# Redesigning a nanobody against a BON domain-containing protein

The target is a BON domain-containing protein from an Acidobacteriota bacterium.

Target sequence: MKNFRLYPLAYLITFRCYAASPVSGEQMPSIHKRDSVKLDKLQRVVVEAAIRVTCGKFGWNLHAVNVQTVRISAVVIGACKAGTIVDALKTSAERRLRQTDCWTSQYSPWSERDSKRNLWTPAGVRGAIDQLTK

Starting nanobody, numbered straight along the chain: QVQLQESGGGLVQAGGSLRLSCAASGTIDRIYYMGWYRQAPGKEREFVAAITEEGDTSYADSVKGRFTISRDNAKNTVYLQMNSLKPEDTAVYYCAVVVYLRGGNDAYEYWGQGTQVTVSS

Predicted structure:
């Protein structure tokens, strides 16, 4: 077993805004019903800035970030687990949205789902960066 | 590095107006957004207003319709026009910016030293 690479070269992290699911109306009482979240222009600026500030704070190298209306993706280098990174990014982005009054709901703007892909090779990292910068 | 200089505070009668300015200087490549926060004695700092590079704005409910944030992109300067001032607007007002520095990949948050606004009844 090789021991000189404990973590991948980078992670491709994606998380999404909350999406309402009308598949079963009876399973979602009206008092718990929420609209799907879509980020407007100001919110997208705030979220991108939060991600960059957070990566700088933790010493994580952010190689690419793409903030869309319902999807946020980033290529991040850090000597820690991908779950730690995605949780920090989601938390920091929500906090900064609240700090600028861009998000006033009691609920998180984020879906519970996220994806984390390990990037073990330089070619994989370059490919992921290219994917986000198209 | 970035330095912020606030100006325009002072003492004003209720119903009056003041205009705050905040100029950012240093090795700035891009400003994500600039904003104003305020802190009254014994209270936590609260958001007042923010503006993005492209001119999108956000305001706290307590100031909406009375305060207007604007910016001069060429001068990296943000302004806060405060009209119909009330005694409860009395606070130290802080400028904050989130910027991209020349030669870096990360964004940074910088704060001004604060300027006192006092509204007498």
């Amino acid at each position: 077993m090789k021991n000189f690479r404990l973590y991948p070269l980078a992670y491709l992290i994606t998380f999404r805004c909350y999406a309402a699911s009308p598949v079963s109306g009876e399973q979602m009482p009206s008092i718990h019903k929420r609209d799907s979240v879509k980020l407007d222009k100001l919110q997208r600026v705030v979220v991108e800035a939060a991600i960059r500030v957070t990566c700088g704070k933790f010493g994580w190298n952010l190689h690419a970030v793409n903030v869309q209306t319902v999807r946020i993706s980033a290529v991040v280098i850090g000597a820690c687990k991908a779950g730690t990174i995605v949780d920090a990014l989601k938390t920091s982005a929500e906090r900064r949205l609240r700090q600028t009054d861009c998000w006033t709901s009691q609920y998180s703007p984020w879906s519970e789902r996220d994806s984390k892909r390990n990037l073990w090779t330089p070619a994989g990292v370059r490919g992921a960066i290219d994917q986000l910068t198209k | 590095q970035v330095q912020l200089q606030e100006s325009g505070g002072g003492l004003v009668q209720a119903g009056g107006s003041l205009r705050l300015s905040c100029a950012a200087s240093g090795t700035i490549d891009r400003i994500y957004y600039m904003g104003w926060y305020r802190q009254a004695p014994g209270k936590e700092r609260e958001f007042v207003a923010a503006i993005t590079e492209e001119g999108d704005t956000s305001y706290a409910d307590s100031v909406k319709g009375r305060f207007t944030i604007s910016r001069d992109n060429a001068k990296n300067t943000v302004y806060l026009q405060m009209n119909s001032l009330k005694p409860e607007d009395t606070a130290v007002y802080y400028c904050a910016v989130v910027v991209y520095l020349r030669g870096g990949n990360d964004a940074y948050e910088y704060w001004g030293q604060g300027t006192q606004v006092t509204v007498s009844s």

Every structure here was computed, and so was every verdict on binding, which rested on how a structure prediction model rated the interface; nothing was measured.

## D29F

Next to the starting design, our first template, the D29F variant was predicted to bind the target worse. D29 sits in CDR1, the first binding loop of the nanobody, and in the template it made no steady contact with the target. The model could not place the F29 variant reliably, so we had no new contacts to read. The old ones don't explain the drop either. One tentative inference is that the negative charge lost here helped indirectly. The template stayed as it was.

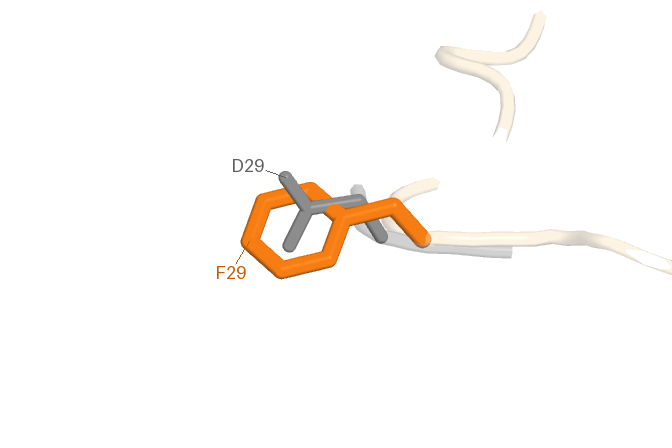
Close-up of D29F, with the old side chain in gray and the new one in orange; no target residue is close enough to be drawn. Here and below, any dashes link polar atoms that lie close in one sampled model; the text counts only contacts that most of the models share.

## Y33G

Upon Y33G, the complex with the target was predicted to form less readily. Y33 is also in CDR1, but this one was busy: its ring packed against the target's V46 and T100, and its side chain hydrogen-bonded to the target's R96. Glycine has no side chain to do any of that, and the variant got no trustworthy placement. We inferred that the interface missed both the ring and the hydrogen bond. D29 and Y33 both remained in the template.

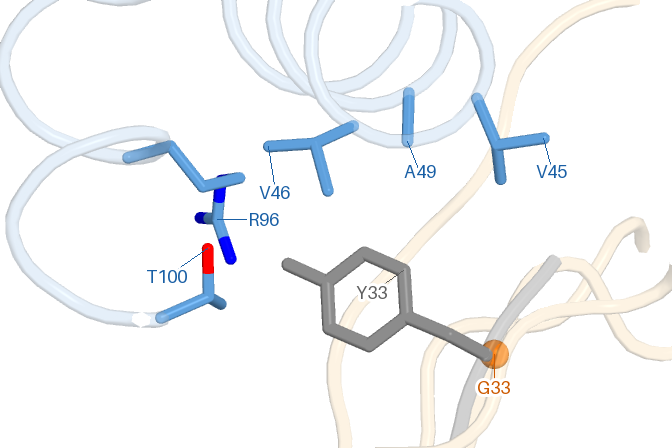
Close-up of Y33G, the variant laid onto the earlier design's pose, with the target's V45, V46, A49, R96 and T100 in blue.

## D106Y

For the D106Y variant, predicted affinity for the target rose by a large margin relative to the template. Position 106 is in CDR3, the third binding loop. There D106 had only packed against the target's G56. Y106 packed against C55, G56 and W60, and its side chain hydrogen-bonded to N61 and to the backbone of W60. Elsewhere, the binder's Y33 gained packing on R96, while T52 lost its packing on L42. The likely reason is size and aromaticity: a large ring can cover a surface that a short, charged aspartate cannot. D106Y was carried forward, so the template now had Y106.

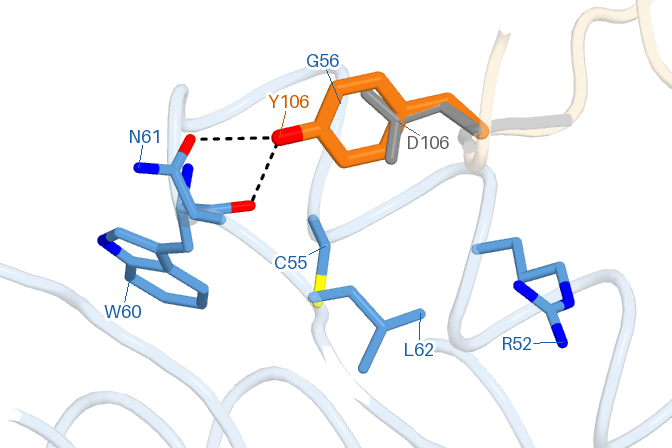
Close-up of D106Y, with the target's R52, C55, G56, W60, N61 and L62 in blue.

## D29S

As for D29S, the binder ended up binding far worse, by the model's prediction. Back in CDR1, serine is small and polar where phenylalanine had been large and greasy. Neither D29 nor S29 made a steady contact with the target. The differences showed up elsewhere: the binder's T52 regained packing on L42, Y32 lost its hydrogen bond to E48, and Y100 lost its packing on R52. Those shifts seem too modest to account for so large a drop. What D29S shared with D29F was the loss of the negative charge, so an indirect role for that charge remained a reasonable guess, though no more than that. D29 stayed in the template.

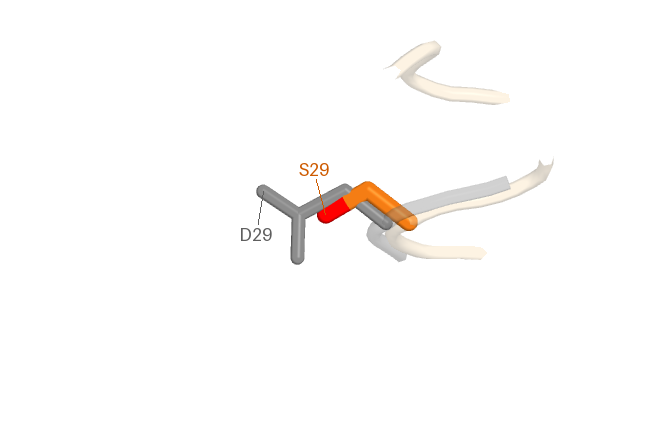
Close-up of D29S; no target residue is close enough to be drawn.

## Y32D

Were the binder to take on Y32D, the expected result would be a large loss of binding. Y32 is the CDR1 neighbor of Y33. In the template it packed against the target's V45, E48, A49 and R52, and its side chain hydrogen-bonded to E48 and R52. The D32 variant had no dependable placement. Aspartate offers no ring to cover V45 and A49, and we inferred that its negative charge would also sit poorly beside E48. Y32 was kept.

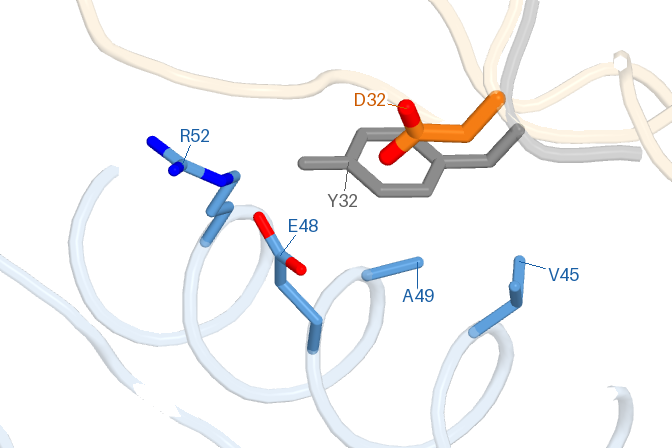
Close-up of Y32D, with the target's V45, E48, A49 and R52 in blue.

## R102G

R102G seemed to enhance affinity, a plain gain in the prediction. R102 is in CDR3, and neither the arginine nor the glycine that replaced it made a steady contact with the target. Around it, T52 picked up packing on L42 and N105 picked up packing on L62, while Y32 lost its hydrogen bond to E48 and Y100 lost its packing on R52.

Compare that with D29S. The T52, Y32 and Y100 shifts were the same, yet the predicted outcome was the opposite, so those shifts can't be what decided either case. The new N105 contact may have helped, but the contacts leave most of the gain unexplained. R102G joined D106Y in the template.

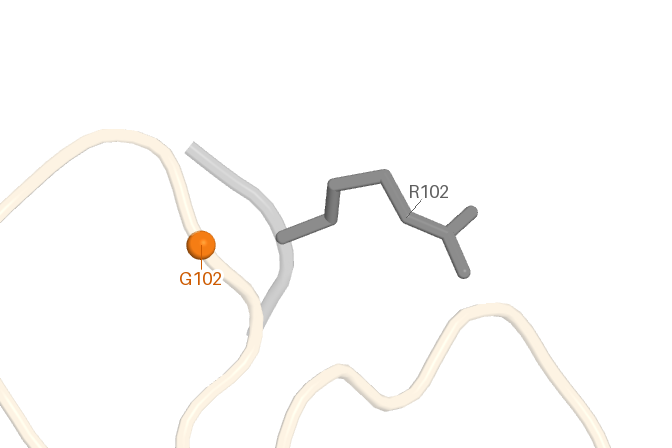
Close-up of R102G; no target residue is close enough to be drawn.

## N105Q

Next to the template, the N105Q variant was predicted to bind the target about equally well. N105, in CDR3, met the target in several ways: its backbone hydrogen-bonded to R52, its side chain hydrogen-bonded to R52 and to the backbone of L62, and it packed on L62. Q105 kept the backbone hydrogen bond and the packing, but lost both side-chain hydrogen bonds. We inferred that the contacts it kept did most of the useful work here. With no gain to carry forward, N105 stayed.

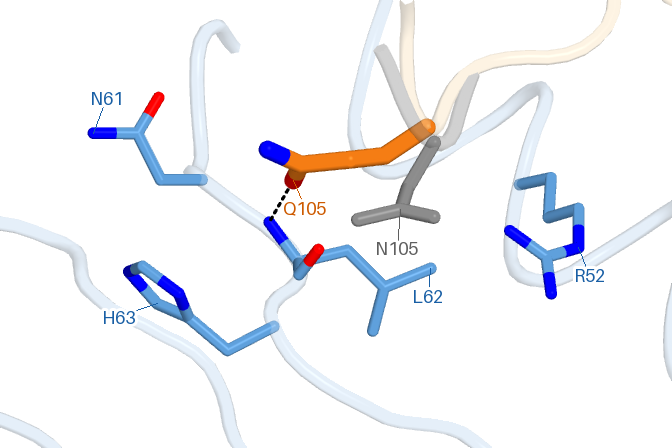
Close-up of N105Q, with the target's R52, N61, L62 and H63 in blue.

## S58T

Upon S58T, the complex with the target was predicted to form less readily. S58 is in CDR2, the second binding loop, and its side chain hydrogen-bonded to the backbone of the target's T100. Threonine also carries a hydroxyl, but it is bulkier, and in this model T58 packed on L42 instead, without the hydrogen bond. The inference is that a little greasy contact with L42 did not make up for the lost hydrogen bond. S58 stayed in the template.

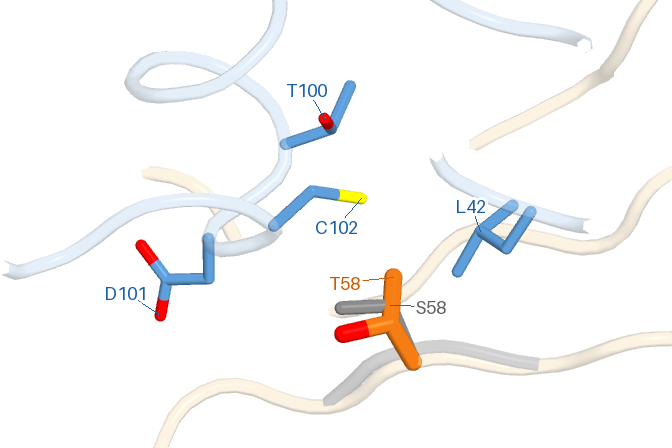
Close-up of S58T, with the target's L42, T100, D101 and C102 in blue.

## Y100L

For the Y100L variant, predicted affinity for the target rose plainly relative to the template. By this point Y100, in CDR3, had no steady contact with the target, and L100 only grazed R52. Elsewhere, Y32 regained its hydrogen bond to E48, while N105 lost its packing on L62. The returning hydrogen bond may have contributed, but the slight contact at position 100 itself doesn't account for the gain. Y100L was carried forward alongside D106Y and R102G.

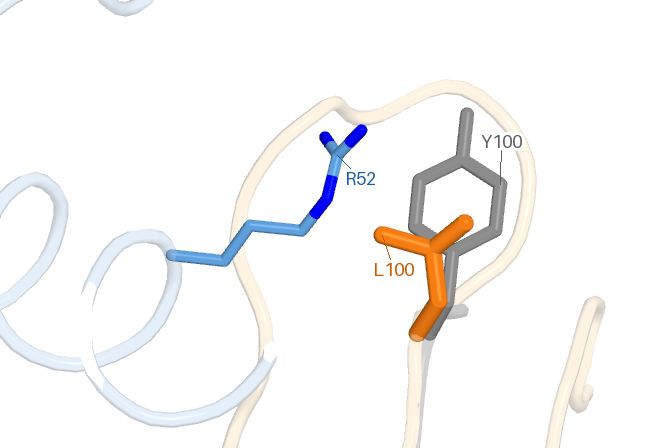
Close-up of Y100L, with the target's R52 in blue.

## Y33F

As for Y33F, the binder ended up binding far worse, again as predicted. This was a much gentler change than Y33G, because phenylalanine keeps the aromatic ring and loses only the hydroxyl. In the template Y33 packed on V46, R96 and T100 and hydrogen-bonded to R96. The F33 variant could not be placed with any certainty. Since the ring was still there, the natural inference is that the hydroxyl, and with it the hydrogen bond to R96, mattered a great deal. Y33 stayed.

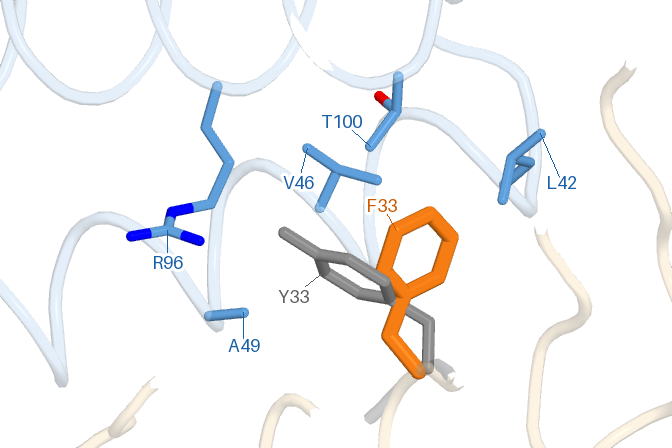
Close-up of Y33F, the variant laid onto the earlier design's pose, with the target's L42, V46, A49, R96 and T100 in blue.

## D56N

Were the binder to take on D56N, the expected result would be essentially no change in binding. D56, in CDR2, packed on the target's K41 and L42. N56 touched both only lightly, and E54 nearby lost its packing on K41. You might expect a negative charge near a lysine to be worth keeping, but the model saw little cost in giving it up. We inferred that this edge of the interface contributed little. The template kept D56.

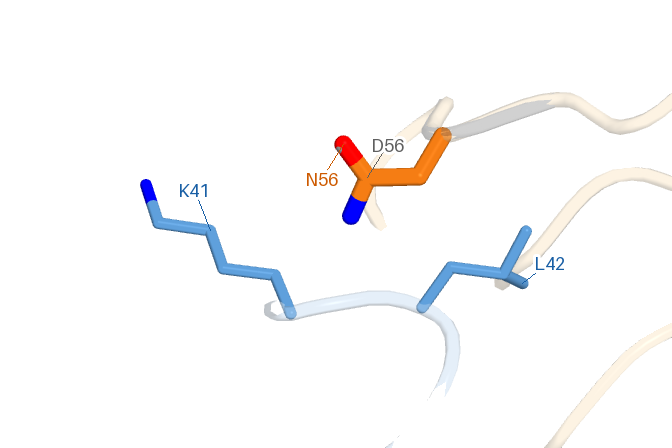
Close-up of D56N, with the target's K41 and L42 in blue.

## Y108V

Y108V seemed to diminish affinity, and by a large margin in the prediction. Y108 is in CDR3 and made only a slight contact with the target's V53; V108 did the same. Further away, Y33 lost its packing on R96 and D56 lost its packing on K41. The D56 loss alone looked cheap in the D56N variant, so it is an unlikely culprit. One inference is that the large tyrosine ring helped hold the binder's own loop in shape, though the contacts can't confirm it. Y108 was kept.

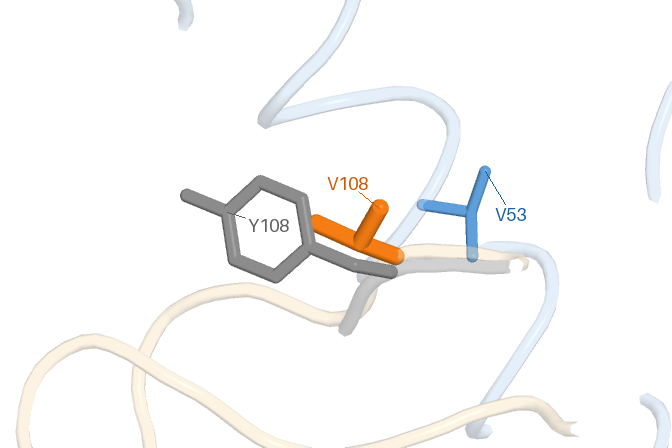
Close-up of Y108V, with the target's V53 in blue.

## Y33D

Next to the template, the Y33D variant was predicted to bind the target far worse. Aspartate at position 33 would bring a negative charge toward the positively charged R96, which sounds attractive. But it has no ring to pack against V46, R96 and T100 as Y33 did, and the model gave no reliable placement. We inferred that charge alone could not replace an aromatic side chain here. Y33 remained in place.

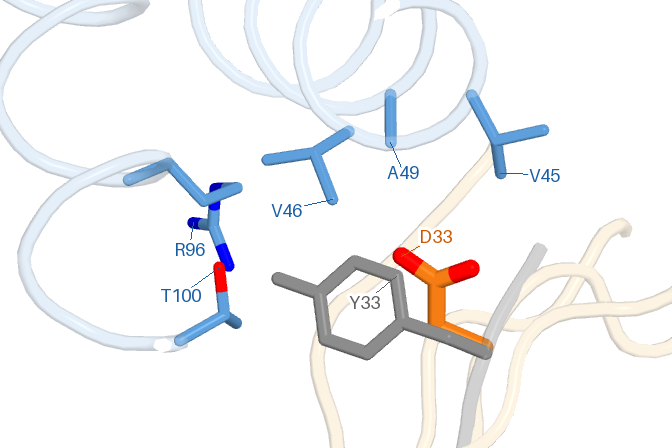
Close-up of Y33D, the variant laid onto the earlier design's pose, with the target's V45, V46, A49, R96 and T100 in blue.

## Y32Q

Upon Y32Q, the complex with the target was predicted to form far less readily. Glutamine is polar and uncharged, so it could in principle hydrogen-bond to E48 and R52 as Y32 did. It lacks the ring that packed on V45, E48, A49 and R52, though, and its placement was too uncertain to read. The inference is that hydrogen-bonding ability without the aromatic surface was not enough. Y32 stayed.

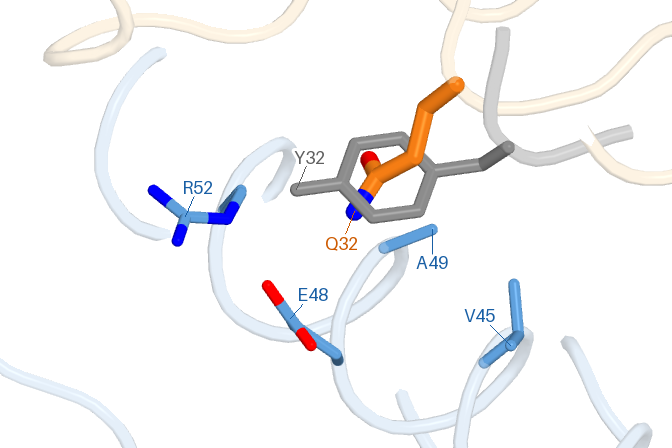
Close-up of Y32Q, with the target's V45, E48, A49 and R52 in blue.

## E53S

For the E53S variant, predicted affinity for the target stayed about level with the template. E53 is in CDR2 and had no steady contact with the target; neither did S53. The one difference was a new backbone-to-backbone hydrogen bond between the binder's A107 and the target's R52, which brought no visible benefit. A side chain that isn't touching the target can often be swapped cheaply, and that fits here. E53 was left in the template.

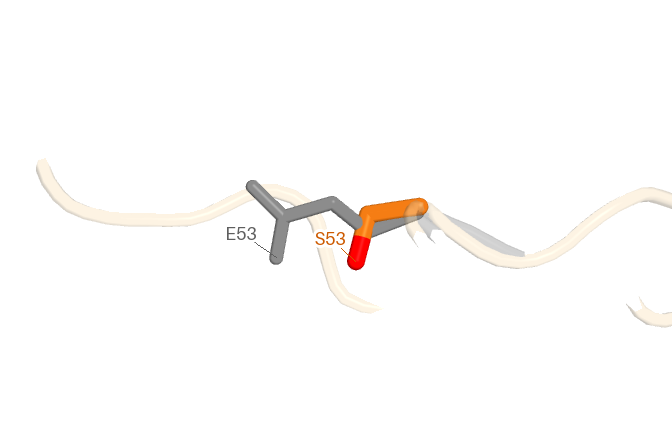
Close-up of E53S; no target residue is close enough to be drawn.

## Y32R

As for Y32R, the binder ended up binding far worse in the prediction. Arginine is long and can hydrogen-bond, and its positive charge might have suited E48. It would also have faced the target's own positive R52, and it has no aromatic ring to lay over V45 and A49. The model found no dependable placement for it. We inferred that length and charge were a poor trade for the tyrosine. Y32 stayed.

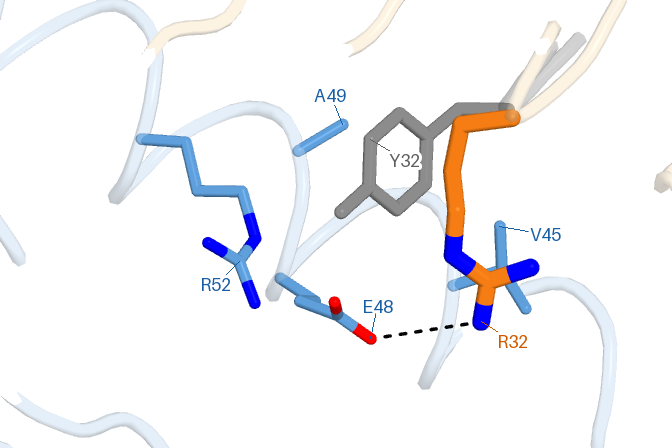
Close-up of Y32R, with the target's V45, E48, A49 and R52 in blue.

## The best design

The overall best was the template carrying D106Y, R102G and Y100L, predicted to bind far better than the starting design, with a confidently modelled interface.

Best design: QVQLQESGGGLVQAGGSLRLSCAASGTIDRIYYMGWYRQAPGKEREFVAAITEEGDTSYADSVKGRFTISRDNAKNTVYLQMNSLKPEDTAVYYCAVVVLLGGGNYAYEYWGQGTQVTVSS

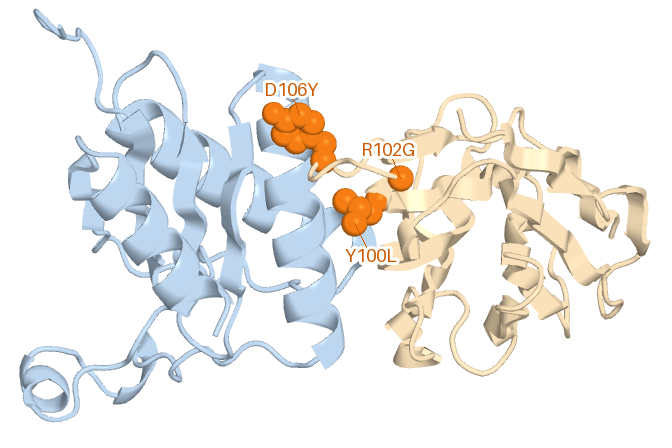
The whole final complex, with the target in pale blue, the binder in pale orange, and the side chains that differ from the start as orange spheres.

## What this target wants from a binder

The predictions favor a binder that sets aromatic, hydrogen-bonding side chains against the target's helices. At position 32, that means tyrosine over V45, E48, A49 and R52; aspartate, glutamine and arginine were all predicted to be far worse. At position 33, it means tyrosine again, with both its ring and its hydroxyl, facing V46, R96 and T100. Glycine, aspartate and even phenylalanine were predicted to lose out there.

At position 106, the predictions favor a large aromatic that can also hydrogen-bond, reaching C55, G56, W60 and N61. Tyrosine was the only replacement tried, so other large side chains remain open. At position 58, a small serine that hydrogen-bonds to the backbone of T100 looked better than threonine.

Some positions mattered without touching much. The predictions favor keeping D29 and Y108, and they favor glycine at 102 and leucine at 100, but the contacts don't properly explain why. Positions 53, 56 and 105 tolerated the single change tried at each, so they look like places with some freedom.

The salt bridge from the binder's E109 to R96, and the contacts of Y37 and F47 around Q99, T100 and D101, were present from start to finish but never tested. Keeping them is sensible caution. Above all, the predictions advise against giving up the aromatic rings at 32 and 33 for small or charged side chains.